Substitutions in a minibinder against YcgZ

Our target was the two-component-system connector protein YcgZ from Enterobacter.

Target sequence: MTDTYKNASGNSTSLPALAPPSGEETLGRVVMEMLRGGQEINRHSLCVKLAAQIDLSTDPALEAQLSELLGLVLNKS

Starting binder sequence: MSFFLEYLERFLDRGTLSVEELKEMVDRTPMPEDARRRLKEIAERVRNDPTAQIHFVAAIAAIAGGYLEEALEILEKEIRRKFGN

The predicted pose of the binder on its target:
């Protein structure tokens, strides 16, 4: 599994292990995952991805941040 | 507070940003001068294309997240595909 570190070197470089990242850093990571997966980026796909990240979150601070971002994408006008 | 989220909110509300707003996002995001120049050129190209602006804004977010080279490569590929260079 040596290429796991390589998978880490670009996108999983133990990066977001720090105290709560800024909202833009969190969004950047989410967007990067989508771009790497070849997903089309639009309001709907962002909402789906953010909701999935919330579902996976075990950190209340991160969950709150993701929920705020999701609310922005869903209902802001 | 992040200026990026303010501009993202505007973008989601209006569907487009002005070229000045797109360039301001670039100016406010830390990046090398070469990358900044390339993004400002792209901002002019996407000023009238809301779908392309989605990719531009996404690239800025990814750059802010630390993925400069990869985000720029993906964005430039997409712009080339959409506009034929």
């Amino acid at each position: 599994m040596t290429d796991t570190y390589k998978n880490a070197s670009g996108n999983s470089t133990s990066l977001p292990a720090l105290a709560p990242p800024s909202g833009e850093e969190t969004l950047g990571r989410v967007v990067m995952e989508m771009l790497r997966g070849g997903q089309e980026i639009n309001r709907h796909s962002l909402c789906v991805k953010l909701a999935a990240q919330i579902d996976l979150s075990t950190d209340p601070a991160l969950e709150a941040q993701l929920s705020e971002l999701l609310g922005l994408v869903l209902n802001k006008s | 507070m992040s200026f990026f989220l303010e501009y993202l909110e505007r973008f989601l509300d209006r569907g487009t940003l002005s070229v000045e707003e797109l360039k301001e996002m670039v100016d406010r995001t830390p990046m090398p001068e070469d990358a900044r120049r390339r993004l400002k050129e792209i901002a002019e190209r996407v000023r009238n294309d809301p779908t392309a602006q989605i990719h531009f804004v996404a690239a800025i977010a990814a750059i802010a997240g630390g993925y400069l080279e990869e985000a720029l490569e993906i964005l430039e590929k997409e712009i080339r595909r959409k506009f034929g260079n």

Every structure and change in binding described here was predicted by computer, and none was measured.

1. We began with L12I in the binder's first helix, where leucine rested against target R43 and V73. The modelled interaction was essentially unchanged, so the start remained our working design. Isoleucine kept V73, exchanged R43 for target L72 and hydrogen-bonded through its backbone to target K76, perhaps an even trade.

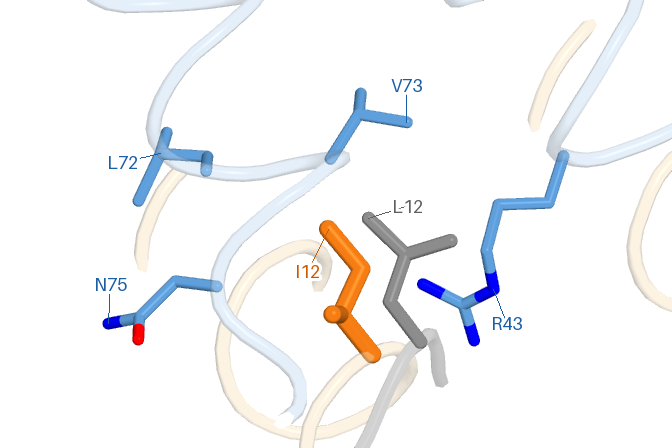
L12I, with the old side chain gray, the new one orange, and target R43, L72, V73 and N75 blue. Only one of the repeated predictions is pictured each time, with dashes for its possible hydrogen bonds; some don't hold up in repeat predictions, and the text doesn't count them.

2. Next came M1P+I60A, at the binder's tip and in helix 4, where neither residue steadily touched the target. By the score it was a tie, and we kept neither. The replacements also made no lasting contact, which probably explains the indifference.

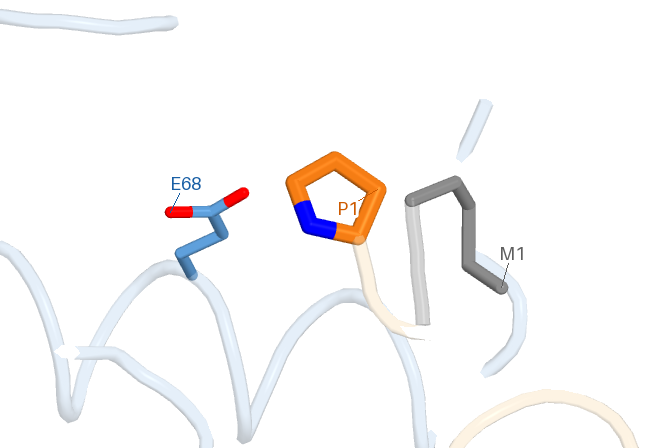
M1P near target E68, with the old binder laid onto the new pose.

3. I54L changed a helix 4 residue lying against target I41. The modelled interaction held level, and isoleucine stayed. Leucine reached target N42 as well as I41, but apparently one greasy side chain served about as well as the other.

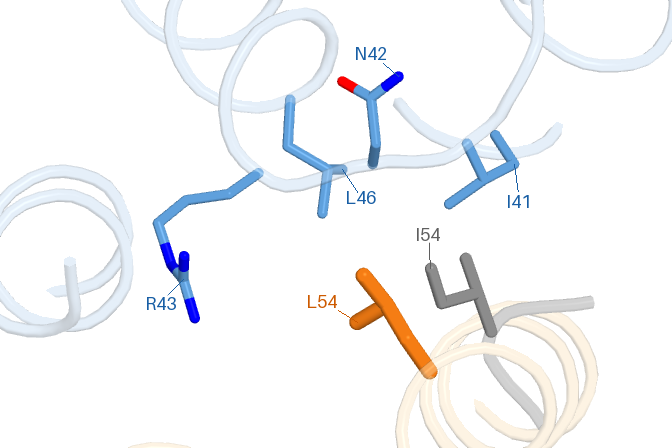
I54L beside target I41, N42, R43 and L46.

4. In D13N+A62H, the aspartate had grazed target K76, and the alanine target G28 and M32. This pair was inferior by the score and was dropped. No reliable bound arrangement emerged. Lost charge or histidine's bulk could have been responsible, but we could not separate them.

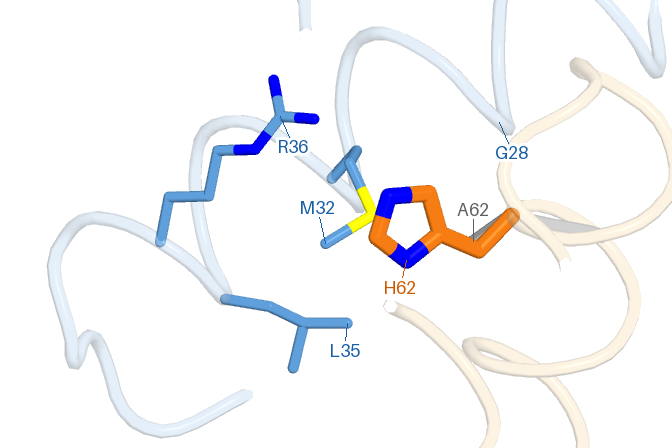
A62H laid onto the earlier pose, near target G28, M32, L35 and R36.

5. Y67F removed the hydroxyl from a binder loop residue touching target M32. It made no real difference to the score, so we retained tyrosine. Phenylalanine met target R29 and M32, suggesting that the ring sufficed for packing.

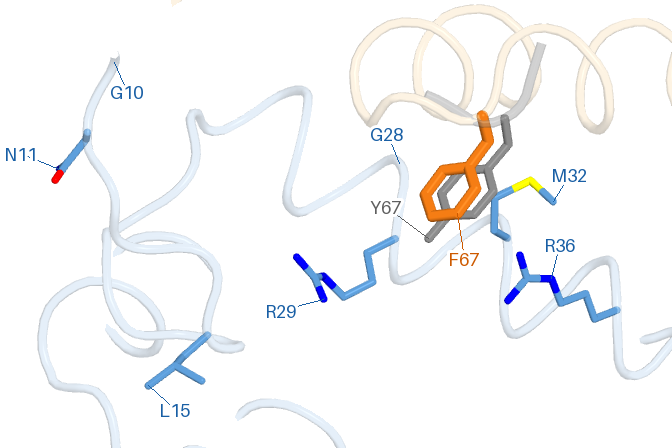
Y67F with target G28, R29, M32 and R36.

6. M1S+E9K replaced the uninvolved methionine and a helix 1 glutamate lying against target K76. The modelled interaction got stronger, and both substitutions entered the working design. Serine found no steady partner, while lysine settled against target L72, and binder L5, A61 and Y67 gained contacts. The binder may have seated itself better, though neither substitution could take sole credit.

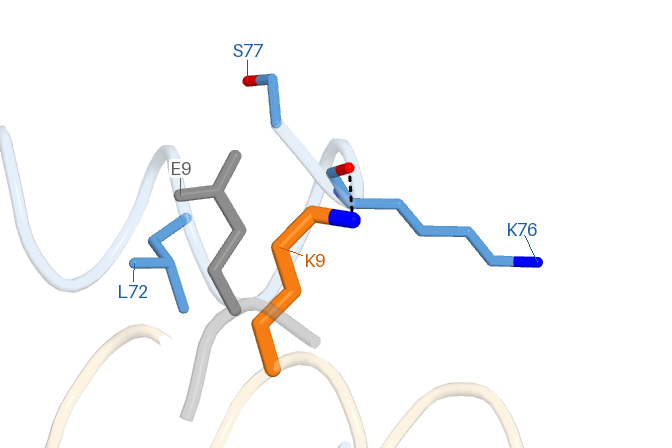
E9K beside target L72, K76 and S77.

7. With I54E, we put a charge where isoleucine had contacted target I41. The result was far superior by the score, and we carried it forward. Glutamate still leaned on I41; elsewhere, binder L12 gained target N42 and binder Y67 gained target G28, while binder F4 and L5 lost contacts. A long side chain with a polar end may suit this target loop, but the contacts did not explain so large a gain.

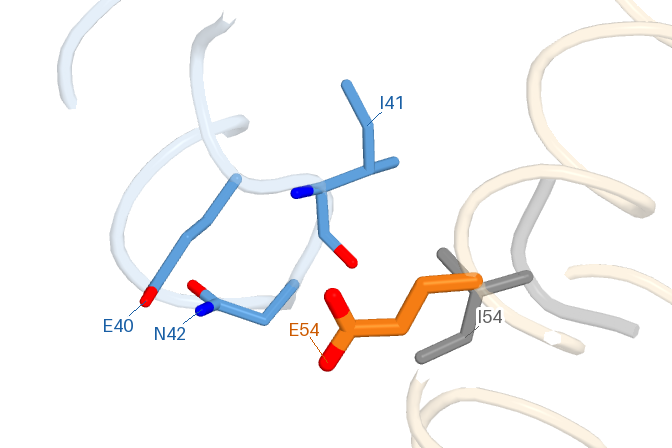
I54E beside target E40, I41 and N42.

8. Back at the binder's tip, S1K replaced a serine that just brushed target E24. The modelled interaction weakened, so serine stayed. Lysine held no steady contact, leaving the cause unclear.

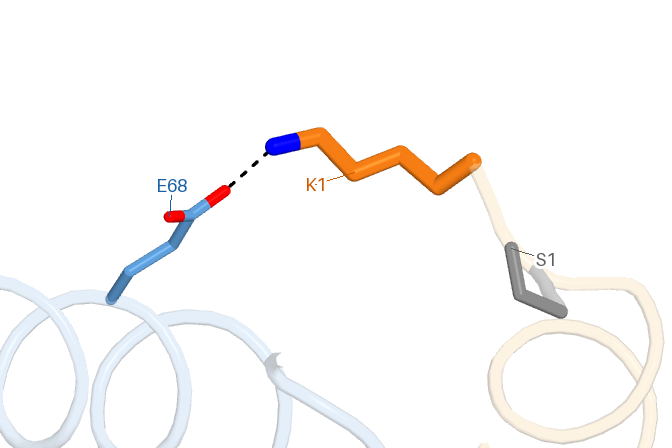
S1K near target E68, with the old binder laid onto the new pose.

9. G65T added a side chain in helix 4, where glycine lightly touched target E24, E25 and G28. The score judged it inferior, and we kept glycine. Threonine pressed on G28, while binder A61 lost target V31 and binder Y67 lost G28. The added bulk probably propped the surfaces apart.

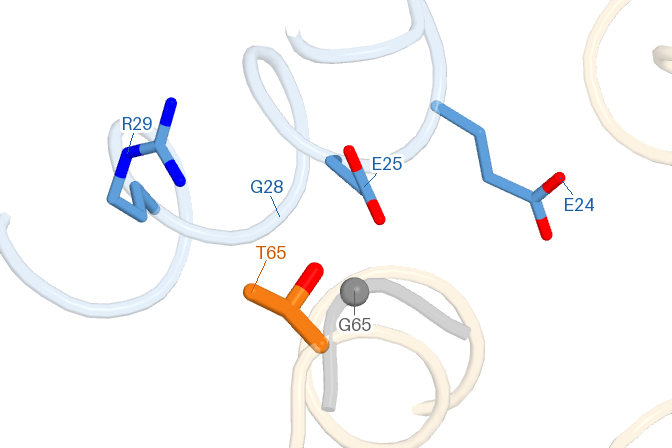
G65T facing target E24, E25, G28 and R29.

10. One turn away, A62I enlarged an alanine that by now rested on target M32. This strengthened the modelled interaction and joined the working design. Isoleucine covered both target V31 and M32. That hydrophobic packing seemingly outweighed the costs, which included binder E70's salt bridge to target R36.

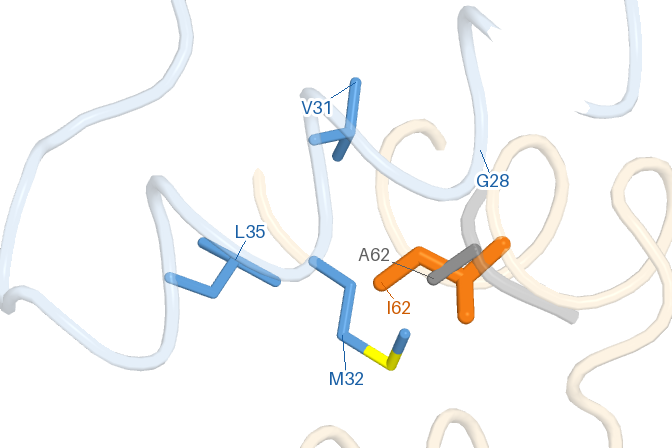
A62I among target G28, V31, M32 and L35.

11. I62Y then put an aromatic ring in place of that isoleucine on target V31 and M32. By the score it was far inferior, and isoleucine remained. The binder could no longer be placed with confidence. Plausibly this patch accepts a moderate aliphatic group but cannot fit a large ring with a polar tip.

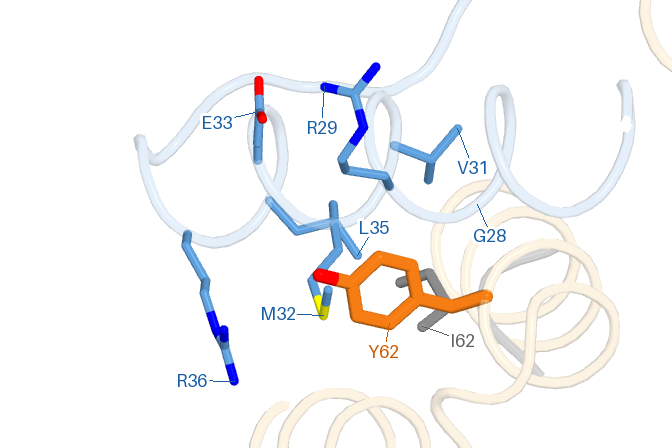
I62Y laid onto the earlier pose, near target V31, M32 and L35.

12. E54D shortened the glutamate that lay on target I41, near the like charge of target E40. The modelled interaction became much weaker, so we kept glutamate. There was no dependable structure to inspect, but since the charge was unchanged, reach likely mattered, as might aspartate's poorer fit in helices.

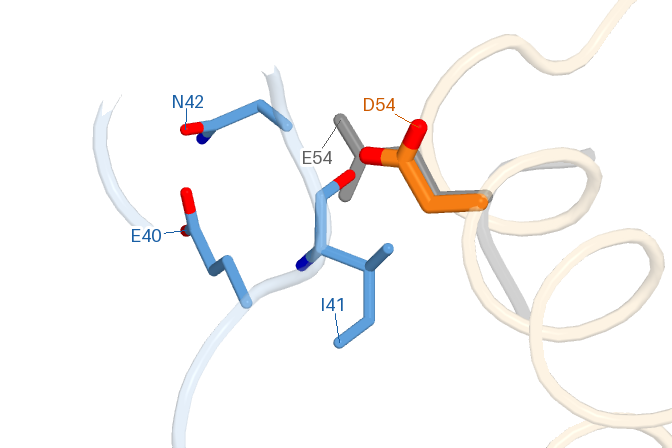
E54D laid onto the earlier pose, beside target E40, I41 and N42.

13. K9Y replaced a lysine that was then hydrogen-bonded to the backbone of target N75. It proved inferior by the score and was set aside. Tyrosine lay against target L72 and bonded to its backbone, while binder F4 lost target L27. The ring may have nudged helix 1 out of position.

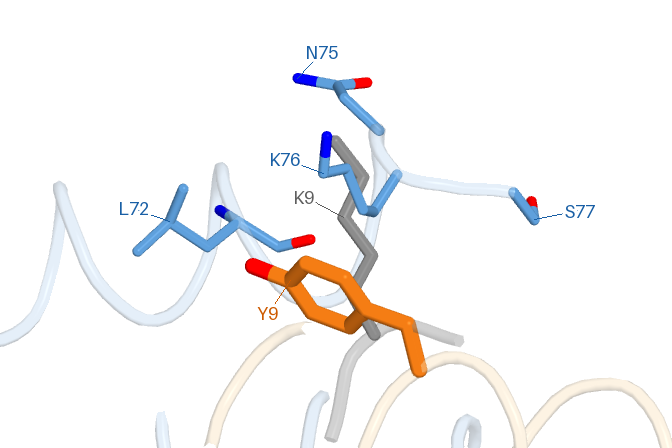
K9Y with target L72, N75, K76 and S77.

14. D13S altered an aspartate that by this point formed a salt bridge with target R43, touched target K76 and hydrogen-bonded to the backbone of target S77. We got a weaker modelled interaction and retained aspartate. Serine managed only a hydrogen bond to R43, probably a poor substitute for the charge pair.

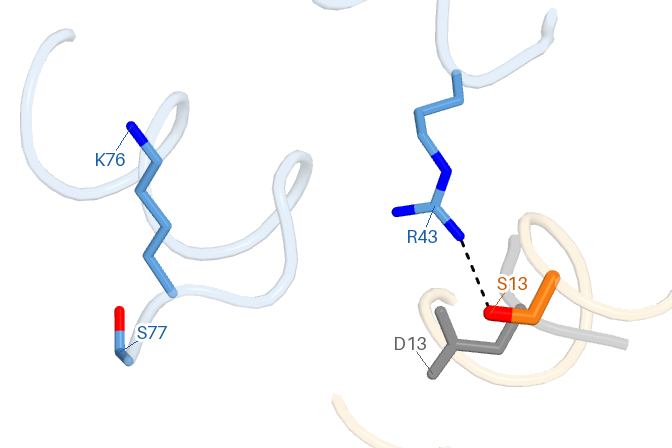
D13S beside target R43, K76 and S77.

15. L5I+E70L changed a helix 1 leucine on target L72 and a helix 5 glutamate on target M32. The pair came out far inferior by the score, and neither was kept. With two substitutions and no trustworthy placement, this trial left the cause open.

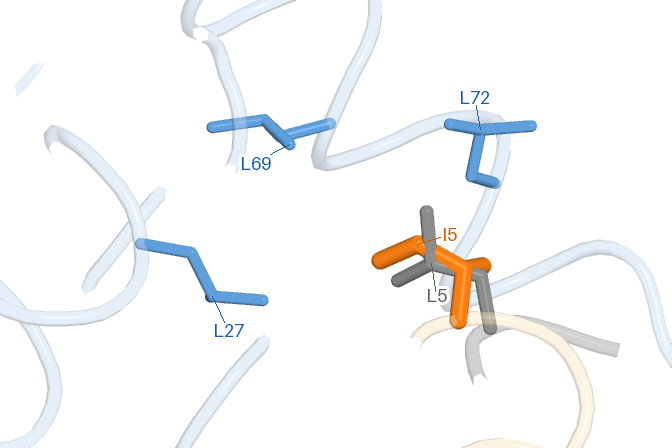
L5I laid onto the earlier pose, near target L27, L69 and L72.

16. F4L+A58Y shrank the residue on target L27 and enlarged the one on target L35. The modelled interaction weakened sharply, leaving the working design as it was. Leucine now met target E24 and tyrosine met target I41, while binder E54 lost I41 and binder L12 lost target L46. Tyrosine may have displaced E54, although losing the phenylalanine could also have hurt.

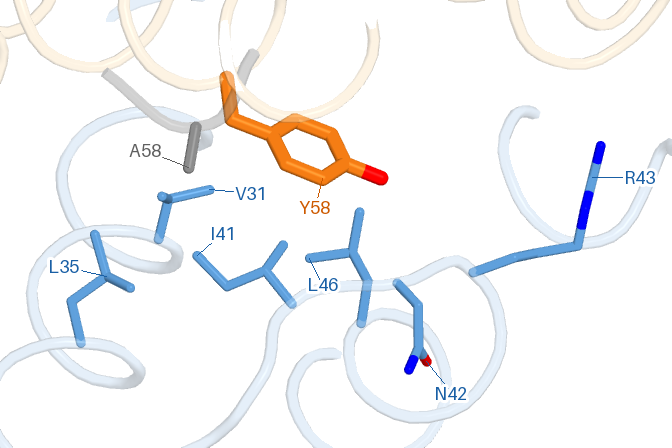
A58Y among target V31, L35, I41 and L46.

17. A61V enlarged a helix 4 alanine that skimmed target E24, G28 and V31. This variant was superior by the score and became the working design. Valine nestled against target L27 and V31, while binder F4 moved from L27 to E24. The extra methyl groups likely filled a small hydrophobic gap.

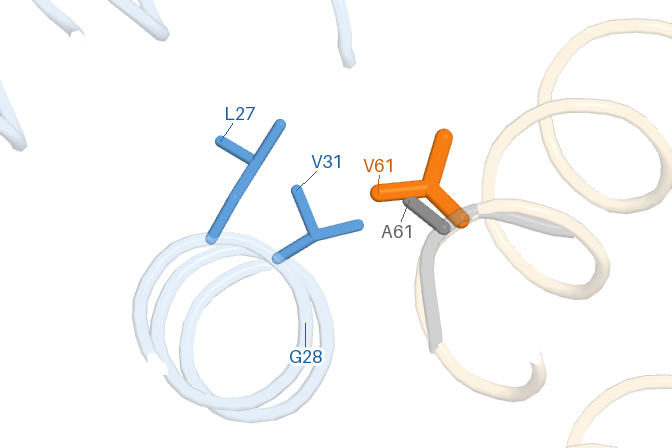
A61V facing target L27, G28 and V31.

So our best design carried M1S+E9K+I54E+A61V+A62I. It was far superior to the start by the score, and its interface was predicted with confidence.

Final binder sequence: SSFFLEYLKRFLDRGTLSVEELKEMVDRTPMPEDARRRLKEIAERVRNDPTAQEHFVAAIVIIAGGYLEEALEILEKEIRRKFGN

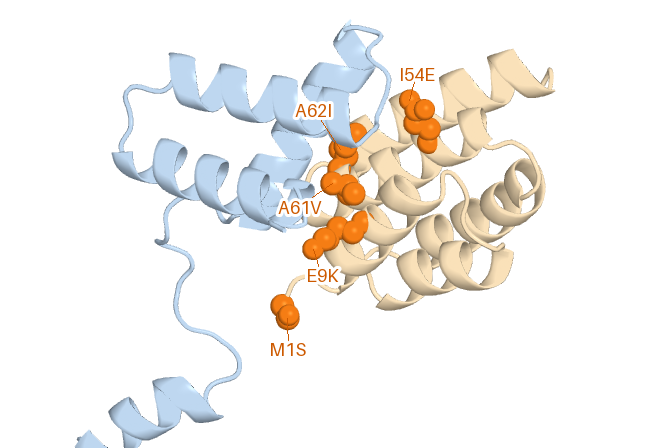
The whole final complex, with the target pale blue, the binder pale orange and side chains that differ from the start as orange spheres.

What, then, did this target want? The predictions favored moderate hydrophobic side chains against the target helix bearing L27, V31, M32 and L35. Binder V61 and I62 supplied them, with small A58 and G65 on either side. Around these, binder Y67 and E70 touched target M32, and binder H55 and I74 touched target L35.

At the edges, the predictions favored glutamate at binder position 54, which in the final model hydrogen-bonded to the backbone of target I41, and aspartate at binder position 13, paired with target R43. Binder L12 covered target N42, R43 and L46, binder F4 lay on target E24, and lysine was preferred to tyrosine at binder position 9, beside target N75.

As for what to avoid in the binder, the predictions argued against tyrosine at 62, threonine at 65, a shorter acid at 54 and loss of the charge at 13. A large ring at 58 was also suspect, though it was never tested alone.